Engineer: We have a nanobody against thiamine-phosphate synthase, with both chains numbered sequentially rather than by an antibody scheme.

Target: MKLDLYLVTDATLSGERGVVETVRQAVNGGVTIVQLREKHGSAADQLRQLEELAEAIDGRADLVINDRLDVAVAARARGLRVGVHLGQGDDAVTRARAELGPDAIVGLTANTRAHREAVVLMDPGTIDYLGVGVIRPTTTKPDHPPALGVSGFREFAAHTELPCVAIGGVQFADVVPLRTAGAAGIALVSALCAAPHPAEAARMFLSEWQEAAR

Starting nanobody: EVQLQASGGGLVQAGGSLRLSCAASGRTYGIDVMAWFRQAPGKEREFVTAIDWSQDYTSYTDSVKGRFTISRDNAKNTVYLEMNSLKPEDTAVYYCATLNDWLEIDYDDEDNYDYWGQGTQVTVSS

Modelled complex:
Amino acid sequence: MKLDLYLVTDATLSGERGVVETVRQAVNGGVTIVQLREKHGSAADQLRQLEELAEAIDGRADLVINDRLDVAVAARARGLRVGVHLGQGDDAVTRARAELGPDAIVGLTANTRAHREAVVLMDPGTIDYLGVGVIRPTTTKPDHPPALGVSGFREFAAHTELPCVAIGGVQFADVVPLRTAGAAGIALVSALCAAPHPAEAARMFLSEWQEAAR
Amino acid sequence: EVQLQASGGGLVQAGGSLRLSCAASGRTYGIDVMAWFRQAPGKEREFVTAIDWSQDYTSYTDSVKGRFTISRDNAKNTVYLEMNSLKPEDTAVYYCATLNDWLEIDYDDEDNYDYWGQGTQVTVSS
């Protein structure tokens, strides 16, 4: 499992190119893990999307789905290697590990002290990584949870041995500071999905990531 | 898949109080945000309030601030809405909704929510 450059899909931002072609180009550019993030499709629609994504990825990156453990289970029954990313505590991830087995990727959102405390109490091997964010506000609206920033990310990552992926408003200038702060990877939405050339955008982010000292 | 059952609606006089509840069942993985929306007759559905899993962050639309209080019980997978000082303008069907997405911090956009309850009617008489 490589978390270095993590793509989260967005159908609207991918535009006329669409999600599948955006992912194909981004993986050509060095994306190492892809999350299908689809908020409105049926289980059948999301399963079809996973099949199309798996073909486009062609084993060059890991594939997870946001939230839909039921769809991940169905995809694995069809022979796809699909993990899941969940946004809530240990009961959900314990069930995901039980239903998907020991080799599936299971990720968890963790951006508060409550999340960190729950993670410390988990059995080893329950989850594979934490998604830690948001780094910068992704909305201009005044009412939203406060962003962590690079400093908040560093503080969170210092209190866990699990790999932490930085997500939410991550900009090119944040790549080196985030890796220095202990990030195991960076996750991008608009910087890849809306890029005129997703493969080139992915190469630029990966190059900057690789230049950061470990 | 999450199934949401809202209850506690009814008829109340202006100035009165009601408490709504919404229980989540089925596959409830990753219930990060629980929220209430409402739809008055002939109007579009609008955001009322949301609460995150940690309960450290709550959001309220301006028209209900100081009158409504959201809370949640994670052990029961249930969200509550305490409504005080009710006004005729609060008359609506109240819907609970859940959001499970590590990227979303825009809790007032109904398009961001994954699962919806059937709603419960609140009627405030003048």
């Amino acid at each position: 499992m490589k978390l270095d450059l993590y793509l989260v899909t967005d159908a609207t931002l991918s535009g006329e190119r669409g999600v599948v072609e955006t992912v194909r180009q981004a993986v050509n550019g060095g994306v190492t893990i892809v999350q299908l993030r689809e908020k409105h499709g049926s289980a059948a629609d999301q399963l079809r999307q996973l099949e199309e994504l798996a073909e486009a990825i062609d084993g060059r990156a890991d594939l997870v789905i946001n939230d839909r453990l039921d769809v991940a289970v169905a995809a694995r029954a069809r022979g796809l290697r699909v993990g899941v990313h969940l946004g809530q505590g240990d009961d959900a991830v314990t069930r995901a590990r039980a239903e998907l087995g020991p080799d599936a990727i299971v990720g968890l959102t963790a951006n508060t002290r409550a999340h960190r405390e729950a993670v410390v109490l988990m059995d080893p091997g329950t989850i594979d990584y934490l998604g830690v964010g948001v780094i910068r506000p992704t909305t201009t609206k005044p009412d939203h949870p406060p962003a962590l920033g690079v400093s908040g990310f560093r503080e969170f990552a210092a209190h866990t041995e699990l790999p932490c992926v930085a997500i939410g408003g991550v900009q090119f200038a944040d790549v080196v500071p985030l890796r220095t702060a202990g990030a195991a990877g960076i996750a991008l939405v608009s910087a890849l999905c809306a890029a005129p050339h997703p493969a080139e955008a992915a190469r630029m982010f990966l190059s900057e990531w690789q230049e950061a000292a470990r | 898949e999450v199934q949401l059952q809202a209850s506690g609606g009814g008829l109340v006089q202006a100035g009165g109080s009601l408490r709504l509840s919404c229980a989540a069942s089925g596959r409830t993985y990753g219930i990060d945000v629980m929220a209430w929306f409402r739809q008055a007759p002939g109007k579009e559905r609008e955001f009322v309030t949301a609460i995150d899993w940690s309960q450290d962050y709550t959001s309220y639309t301006d028209s209900v601030k100081g009158r409504f209080t959201i809370s949640r019980d994670n052990a029961k997978n249930t969200v509550y809405l305490e409504m005080n000082s009710l006004k005729p303008e609060d008359t609506a069907v109240y819907y609970c909704a859940t959001l499970n997405d590590w990227l979303e911090i825009d809790y007032d956009d109904e398009d961001n929510y994954d699962y919806w309850g059937q709603g419960t009617q609140v009627t405030v008489s003048s």

How does it sit?

Analyst: Every structure and outcome here is a computed prediction, untested by experiment. In CDR1, Y29 rests against target L69, L86, A92 and R95. CDR2 reaches target Q88, H115, H144 and P145. CDR3 lays W102 and L103 against target I167 and pairs its acidic residues with target R37, K39 and K141.

Engineer: What does W53→F do? That CDR2 tryptophan lies against target Q88 and H115.

Analyst: It outperforms the start in silico and becomes the current lead. F53 trades that packing for a backbone hydrogen bond to target H115, and binder Y29 gains one to the backbone of target L69. The smaller ring may let the loops settle differently.

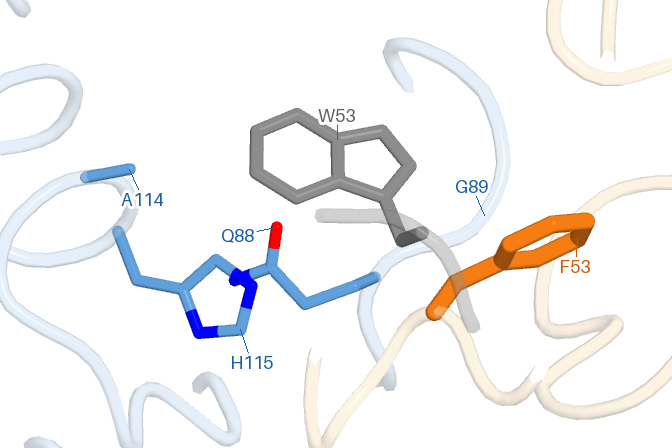
W53→F beside target Q88 and H115, with the old side chain gray, the new one orange and target residues blue. The close-ups each come from a single predicted structure, whose polar contacts are dashed; only those that persist from model to model count as bonds in the text.

Engineer: What about F53→I + Q55→L + I105→Y + D111→R? Besides F53's bond, Q55 bonds to the backbone of target G133 and touches P145, I105 meets target T139 and P145, and D111 has no stable partner.

Analyst: In silico, this candidate underperforms the current lead. I53 keeps its bond, L55 touches target N111 and P145, Y105 meets target V134 and P145, and R111 stays unpaired. Losing the hydrogen bonds from Q55 and Y29 may outweigh the new packing.

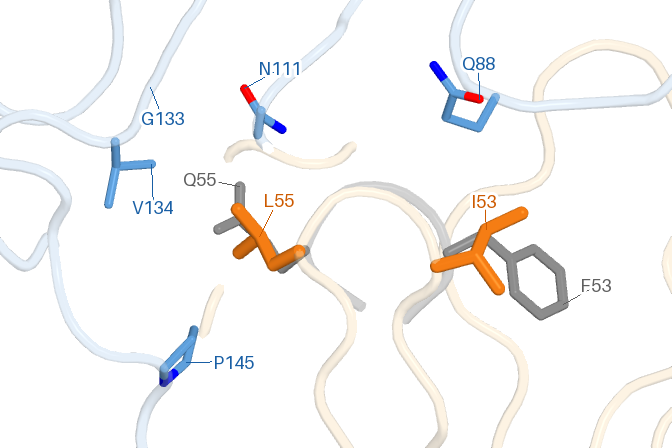
Q55→L and F53→I near target Q88, N111, G133 and P145.

Engineer: And D56→T? This CDR2 aspartate touches and hydrogen-bonds to target T112.

Analyst: It underperforms in silico. T56 finds no lasting contact, and binder F53 and S54 lose their backbone bonds to the target. The aspartate probably steadies this whole stretch.

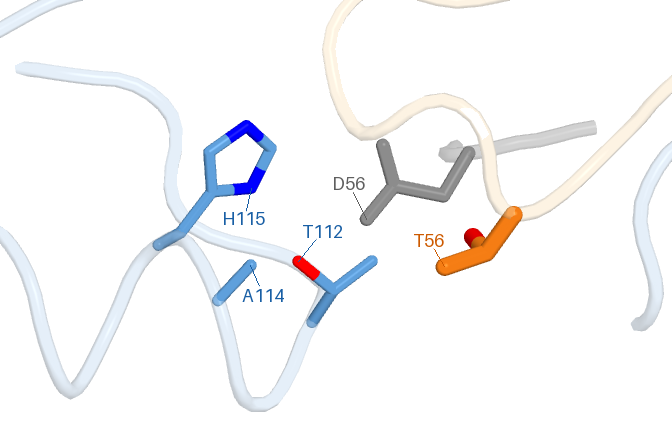
D56→T with target T112, A114 and H115.

Engineer: How does I31→D + I105→Y + D106→H fare? I31 grazes target Q88 and G89, I105 meets target T139 and P145, and D106 bonds to target T139 and touches K141.

Analyst: The combination underperforms in silico. D31 gains nothing, Y105 exchanges target T139 for V134, and H106 keeps both partners. Binder Y29 again loses its hydrogen bond, but no single change can be blamed.

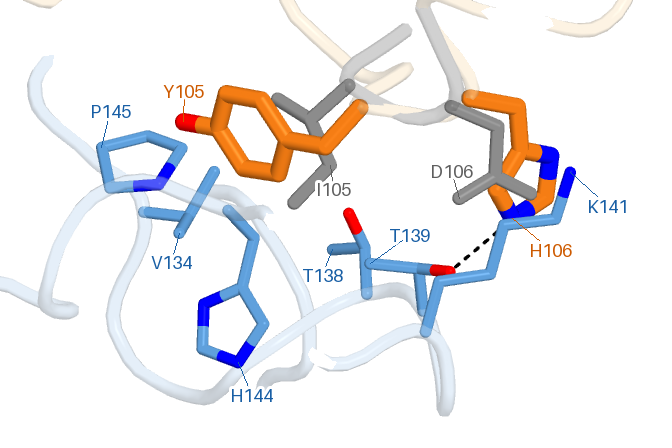
I105→Y and D106→H among target V134, T139, K141 and P145.

Engineer: Take Q55→F + W102→T + I105→T. Q55 and I105 sit as before, and W102 presses against target H85, T109 and I167.

Analyst: This candidate far outperforms the current lead in silico and replaces it. F55 spans target N111, V134 and P145, T102 hydrogen-bonds to target T109, and T105 retains target P145. Plausibly the ring covers a largely nonpolar patch while the smaller threonines ease CDR3's fit, though their shares can't be separated.

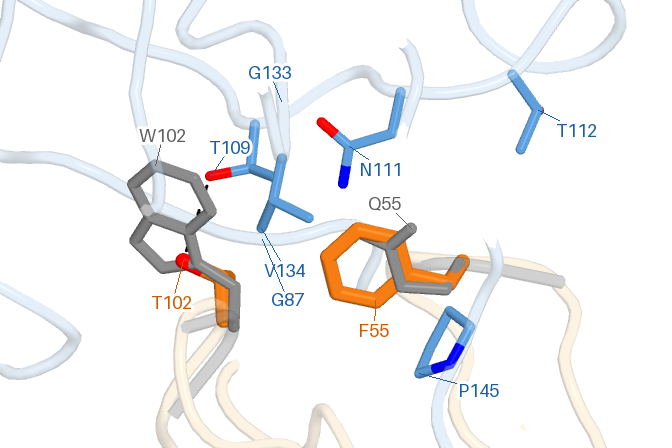
Q55→F and W102→T with target T109, N111, V134 and P145.

Engineer: What happens with N100→S? This CDR3 asparagine touches and hydrogen-bonds to target D67.

Analyst: The serine underperforms in silico. It only brushes target D67, probably being too short to keep the bond, and binder R27 moves its salt bridge from target D67 to D70.

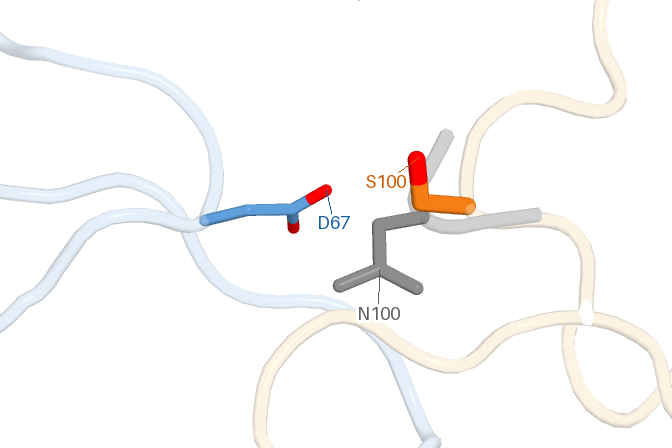
N100→S next to target D67.

Engineer: Consider D32→N + V33→A + L99→R + D106→T. D32 skims target G87 and Q88, V33 and L99 have no stable target contact, and D106 engages target T139 and K141.

Analyst: Together they outperform the current lead in silico, and all four carry forward. N32 settles against target G87 and bonds to Q88's backbone, perhaps because an amide can donate a hydrogen bond where a carboxylate cannot. T106 lies against target T139 and K141, and binder T105 gains a bond to target T138. A33 and R99 stay off the target, so contacts don't reveal their role.

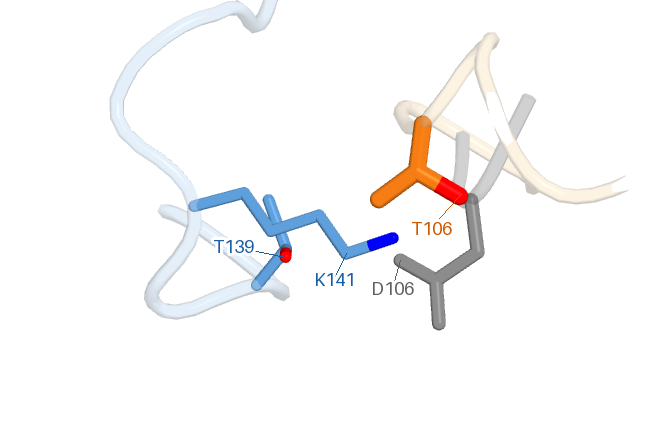
D106→T beside target T139 and K141.

Engineer: And D56→G? The aspartate now touches and hydrogen-bonds to both target T112 and H115.

Analyst: It underperforms badly in silico, and the binder can no longer be placed reliably. Glycine removes the bonding side chain and may also loosen CDR2.

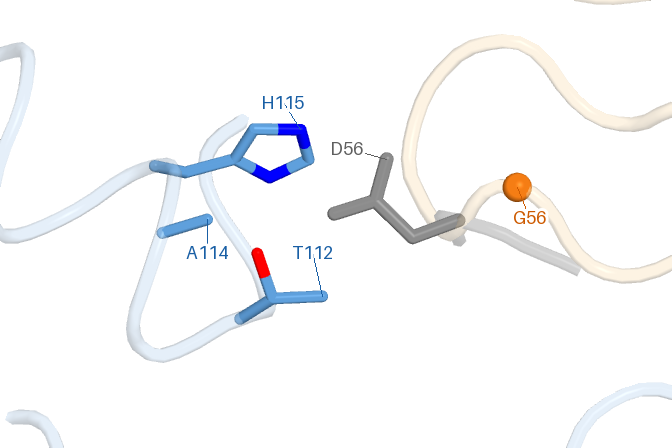
D56→G near target T112, A114 and H115.

Engineer: What of N32→D + F55→L + L103→W? N32 holds target G87 and Q88, F55 covers target N111, V134 and P145, and L103 meets target R37 and I167.

Analyst: In silico it underperforms by a wide margin. W103 adds target V8, Q35 and H85, but D32 disengages, L55 keeps only target P145, and binder D56 loses its bond to target T112. Extra packing in one place apparently doesn't repay the losses elsewhere.

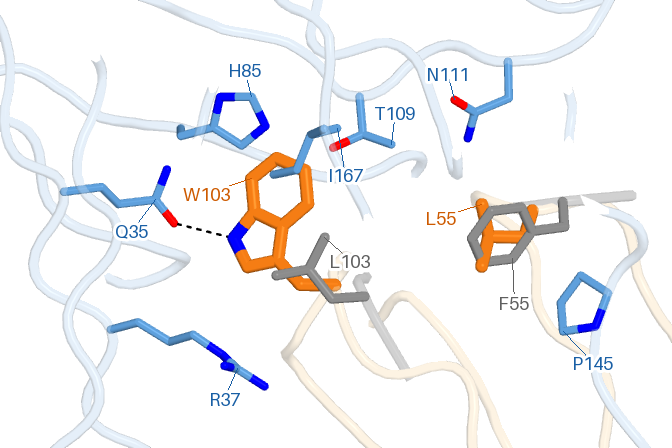
L103→W and F55→L with target Q35, R37, H85, P145 and I167.

Engineer: How about N32→D + F53→H + S54→R + T105→F? N32 sits as before, F53 and S54 make backbone bonds to target H115 and N111, and T105 bonds to target T138 and touches P145.

Analyst: This set heavily underperforms in silico. Both CDR2 backbone bonds survive, but D32 barely reaches the target, and F105 packs against target V134, T138 and P145 without a hydrogen bond. Binder D56 and T102 also lose bonds, suggesting a shifted fit.

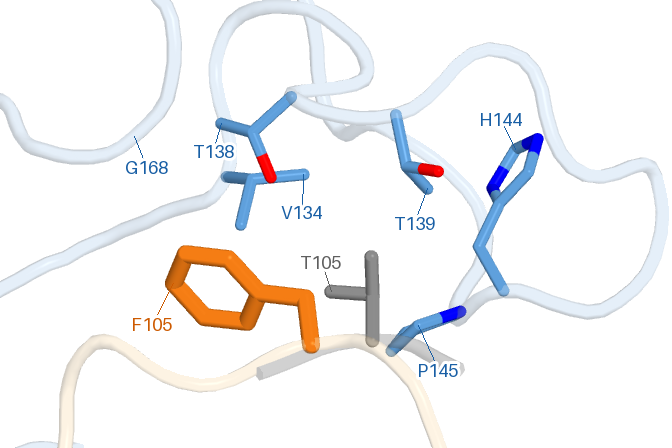
T105→F among target V134, T138 and P145.

Engineer: Take F55→L + T106→D + D111→K. F55 covers its patch, T106 touches target T139 and K141, and D111 is unpaired.

Analyst: The candidate greatly underperforms in silico, although D106 forms a salt bridge with target K141. K111 just grazes target H40. L55 loses target V134 and binder D56 lets go of target T112, so a weakened CDR2 is a plausible cause.

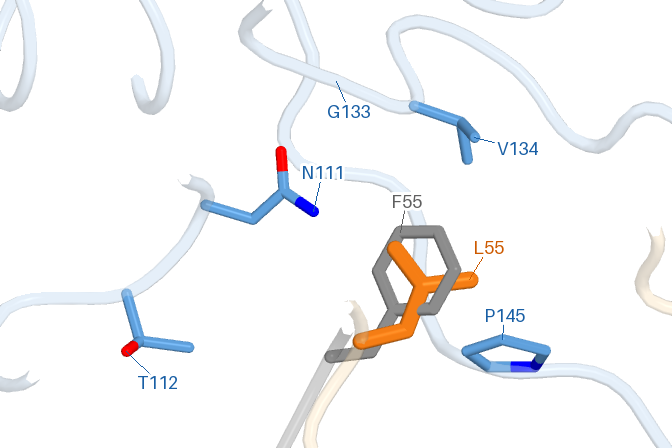
F55→L near target N111, T112, V134 and P145.

Engineer: And D101→E + L103→W + T106→L? D101 pairs with target R37 and touches K39, L103 meets target R37 and I167, and T106 meets target T139 and K141.

Analyst: It underperforms sharply in silico. E101 keeps the salt bridge but leaves target K39, W103 lies against target T109, G131 and I167, and L106 retains only target K141. The larger side chains may crowd CDR3, though the contacts don't establish that.

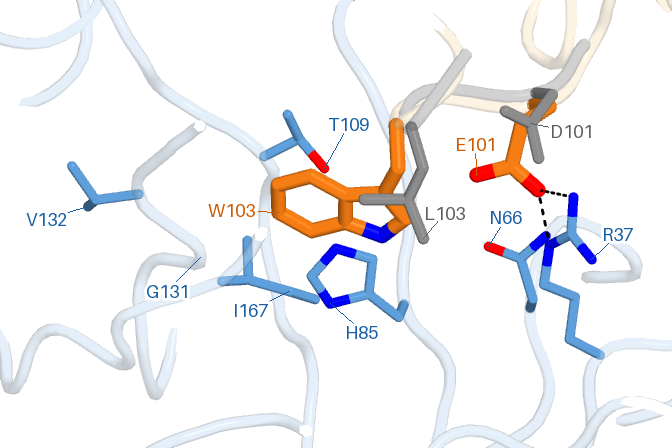
L103→W and D101→E with target R37, T109, G131 and I167.

Engineer: What does G30→A + F55→W + D56→E + T105→W give? G30 skims target D67, F55 covers its patch, D56 bonds to target T112 and H115, and T105 to target T138.

Analyst: A candidate that far underperforms in silico. A30 changes little, W55 adds target G133, and W105 spreads over target V134, P137, H144 and their neighbors. But the hydrogen bonds at binder positions 56 and 105 vanish, and broader packing seems a poor substitute.

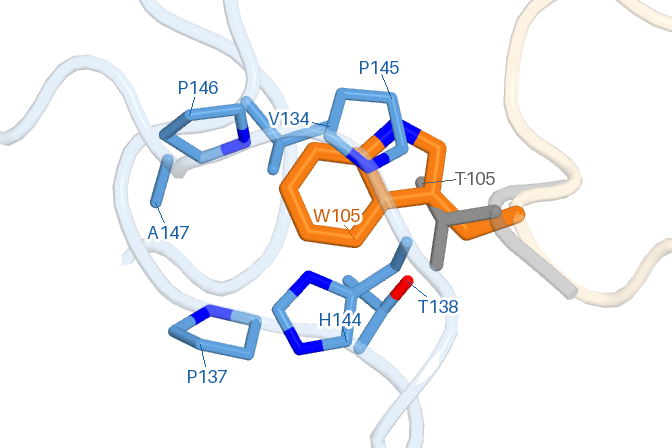
T105→W among target V134, P137, H144 and P145.

Engineer: Consider N32→S + N100→L + T102→W + T105→Y. The old residues hydrogen-bond to target Q88, D67, T109 and T138, respectively.

Analyst: In silico, this one underperforms severely. S32 loses contact, and L100 puts a nonpolar group against target D67. W102 bonds to target N66 and Y105 to the backbone of target T138, both packing widely. Their bulk may displace other contacts, since binder Y29, Y57 and T106 each lose a partner.

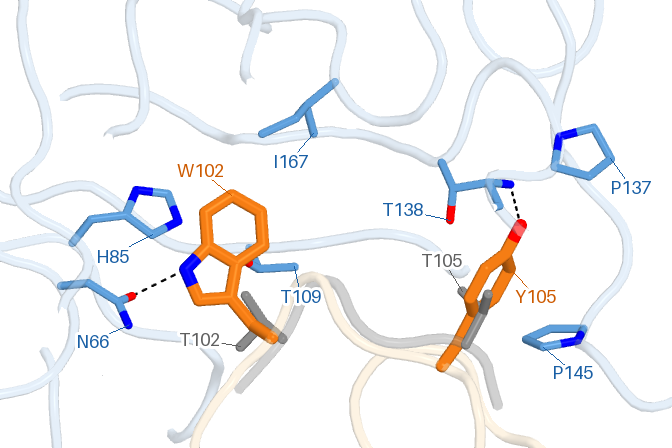
T105→Y and T102→W with target N66, T109, T138 and P145.

Engineer: What about F55→T alone, replacing the ring against target N111, V134 and P145?

Analyst: By itself it underperforms steeply in silico. T55 reaches only target P145, and binder D56 loses target T112, as it did in both candidates containing F55→L. The ring probably covers the patch and also positions its neighbor.

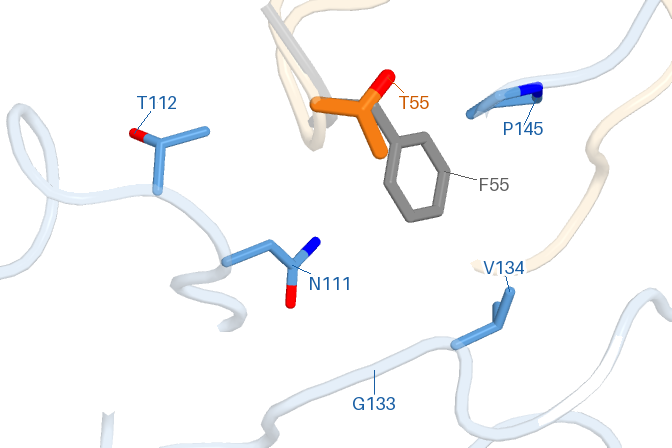
F55→T beside target N111, T112, V134 and P145.

Engineer: And R27→E + D56→E + Y57→F? R27 pairs with target D67 but lies near R68, D56 holds target T112 and H115, and Y57 bonds to target D143 and H144's backbone.

Analyst: These changes underperform in silico. E27 disengages, E56 keeps target T112 but not H115, and F57 still packs but loses both bonds along with its hydroxyl. Those polar losses probably outweigh any relief from repulsion at target R68.

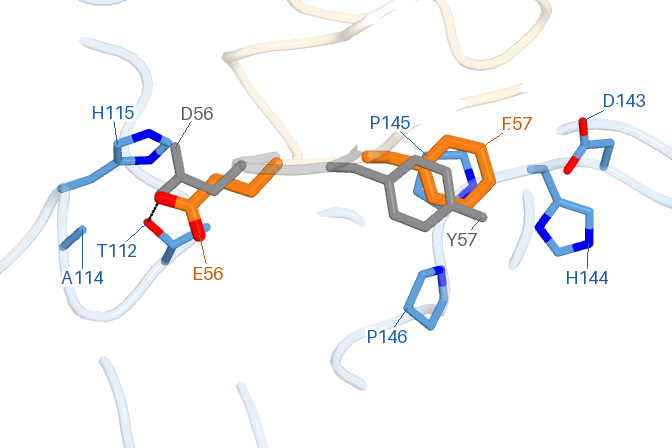
Y57→F and D56→E with target T112, H115, D143 and H144.

Engineer: How does D109→E fare? This CDR3 aspartate only brushes target K141.

Analyst: It roughly matches the current lead in silico, so the lead stands. E109 reaches target K141 to form a salt bridge, which may add little because binder D108 already pairs with that lysine.

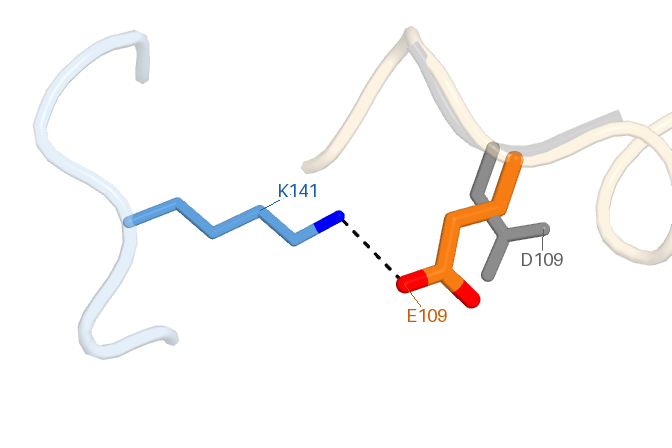
D109→E next to target K141.

Engineer: Which design comes out best overall?

Analyst: The one carrying D32→N + V33→A + W53→F + Q55→F + L99→R + W102→T + I105→T + D106→T. It far outperforms the start in silico, with a confidently predicted interface.

Final nanobody: EVQLQASGGGLVQAGGSLRLSCAASGRTYGINAMAWFRQAPGKEREFVTAIDFSFDYTSYTDSVKGRFTISRDNAKNTVYLEMNSLKPEDTAVYYCATRNDTLETTYDDEDNYDYWGQGTQVTVSS

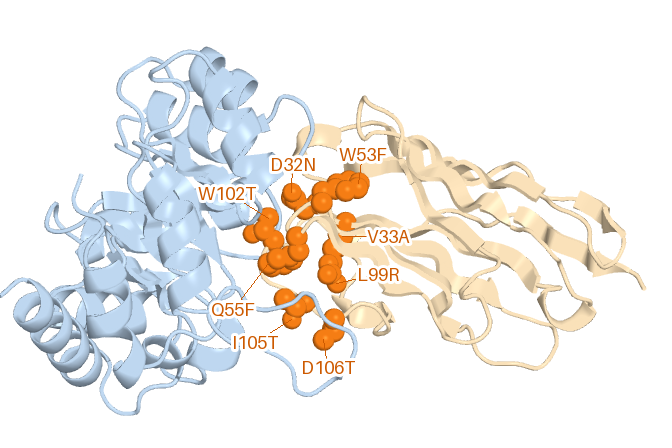
The whole final complex, with the target pale blue, the binder pale orange and side chains that differ from the start as orange spheres.

Engineer: So what does this target want from a binder?

Analyst: The predictions favor phenylalanine at binder position 55 over target N111, V134 and P145, aspartate at 56 bonding to target T112 and H115, and asparagine at 100 facing target D67. Phenylalanine is preferred to tryptophan at 53. Single changes support each of these.

Evidence from combined changes favors asparagine at 32 for the backbone of target Q88, tyrosine at 57 for target D143 and H144, leucine at 103 against target I167, and small, polar threonines at 102, 105 and 106. The modelled interface also rests on binder Y29, which was never varied, and on salt bridges from binder D101 and D108 to target R37 and K141.

The predictions discourage shrinking 55, replacing D56, and combinations that put large aromatics at 102, 103 or 105. Here they favor side chains that preserve the hydrogen bonds over ones that simply touch more of the target.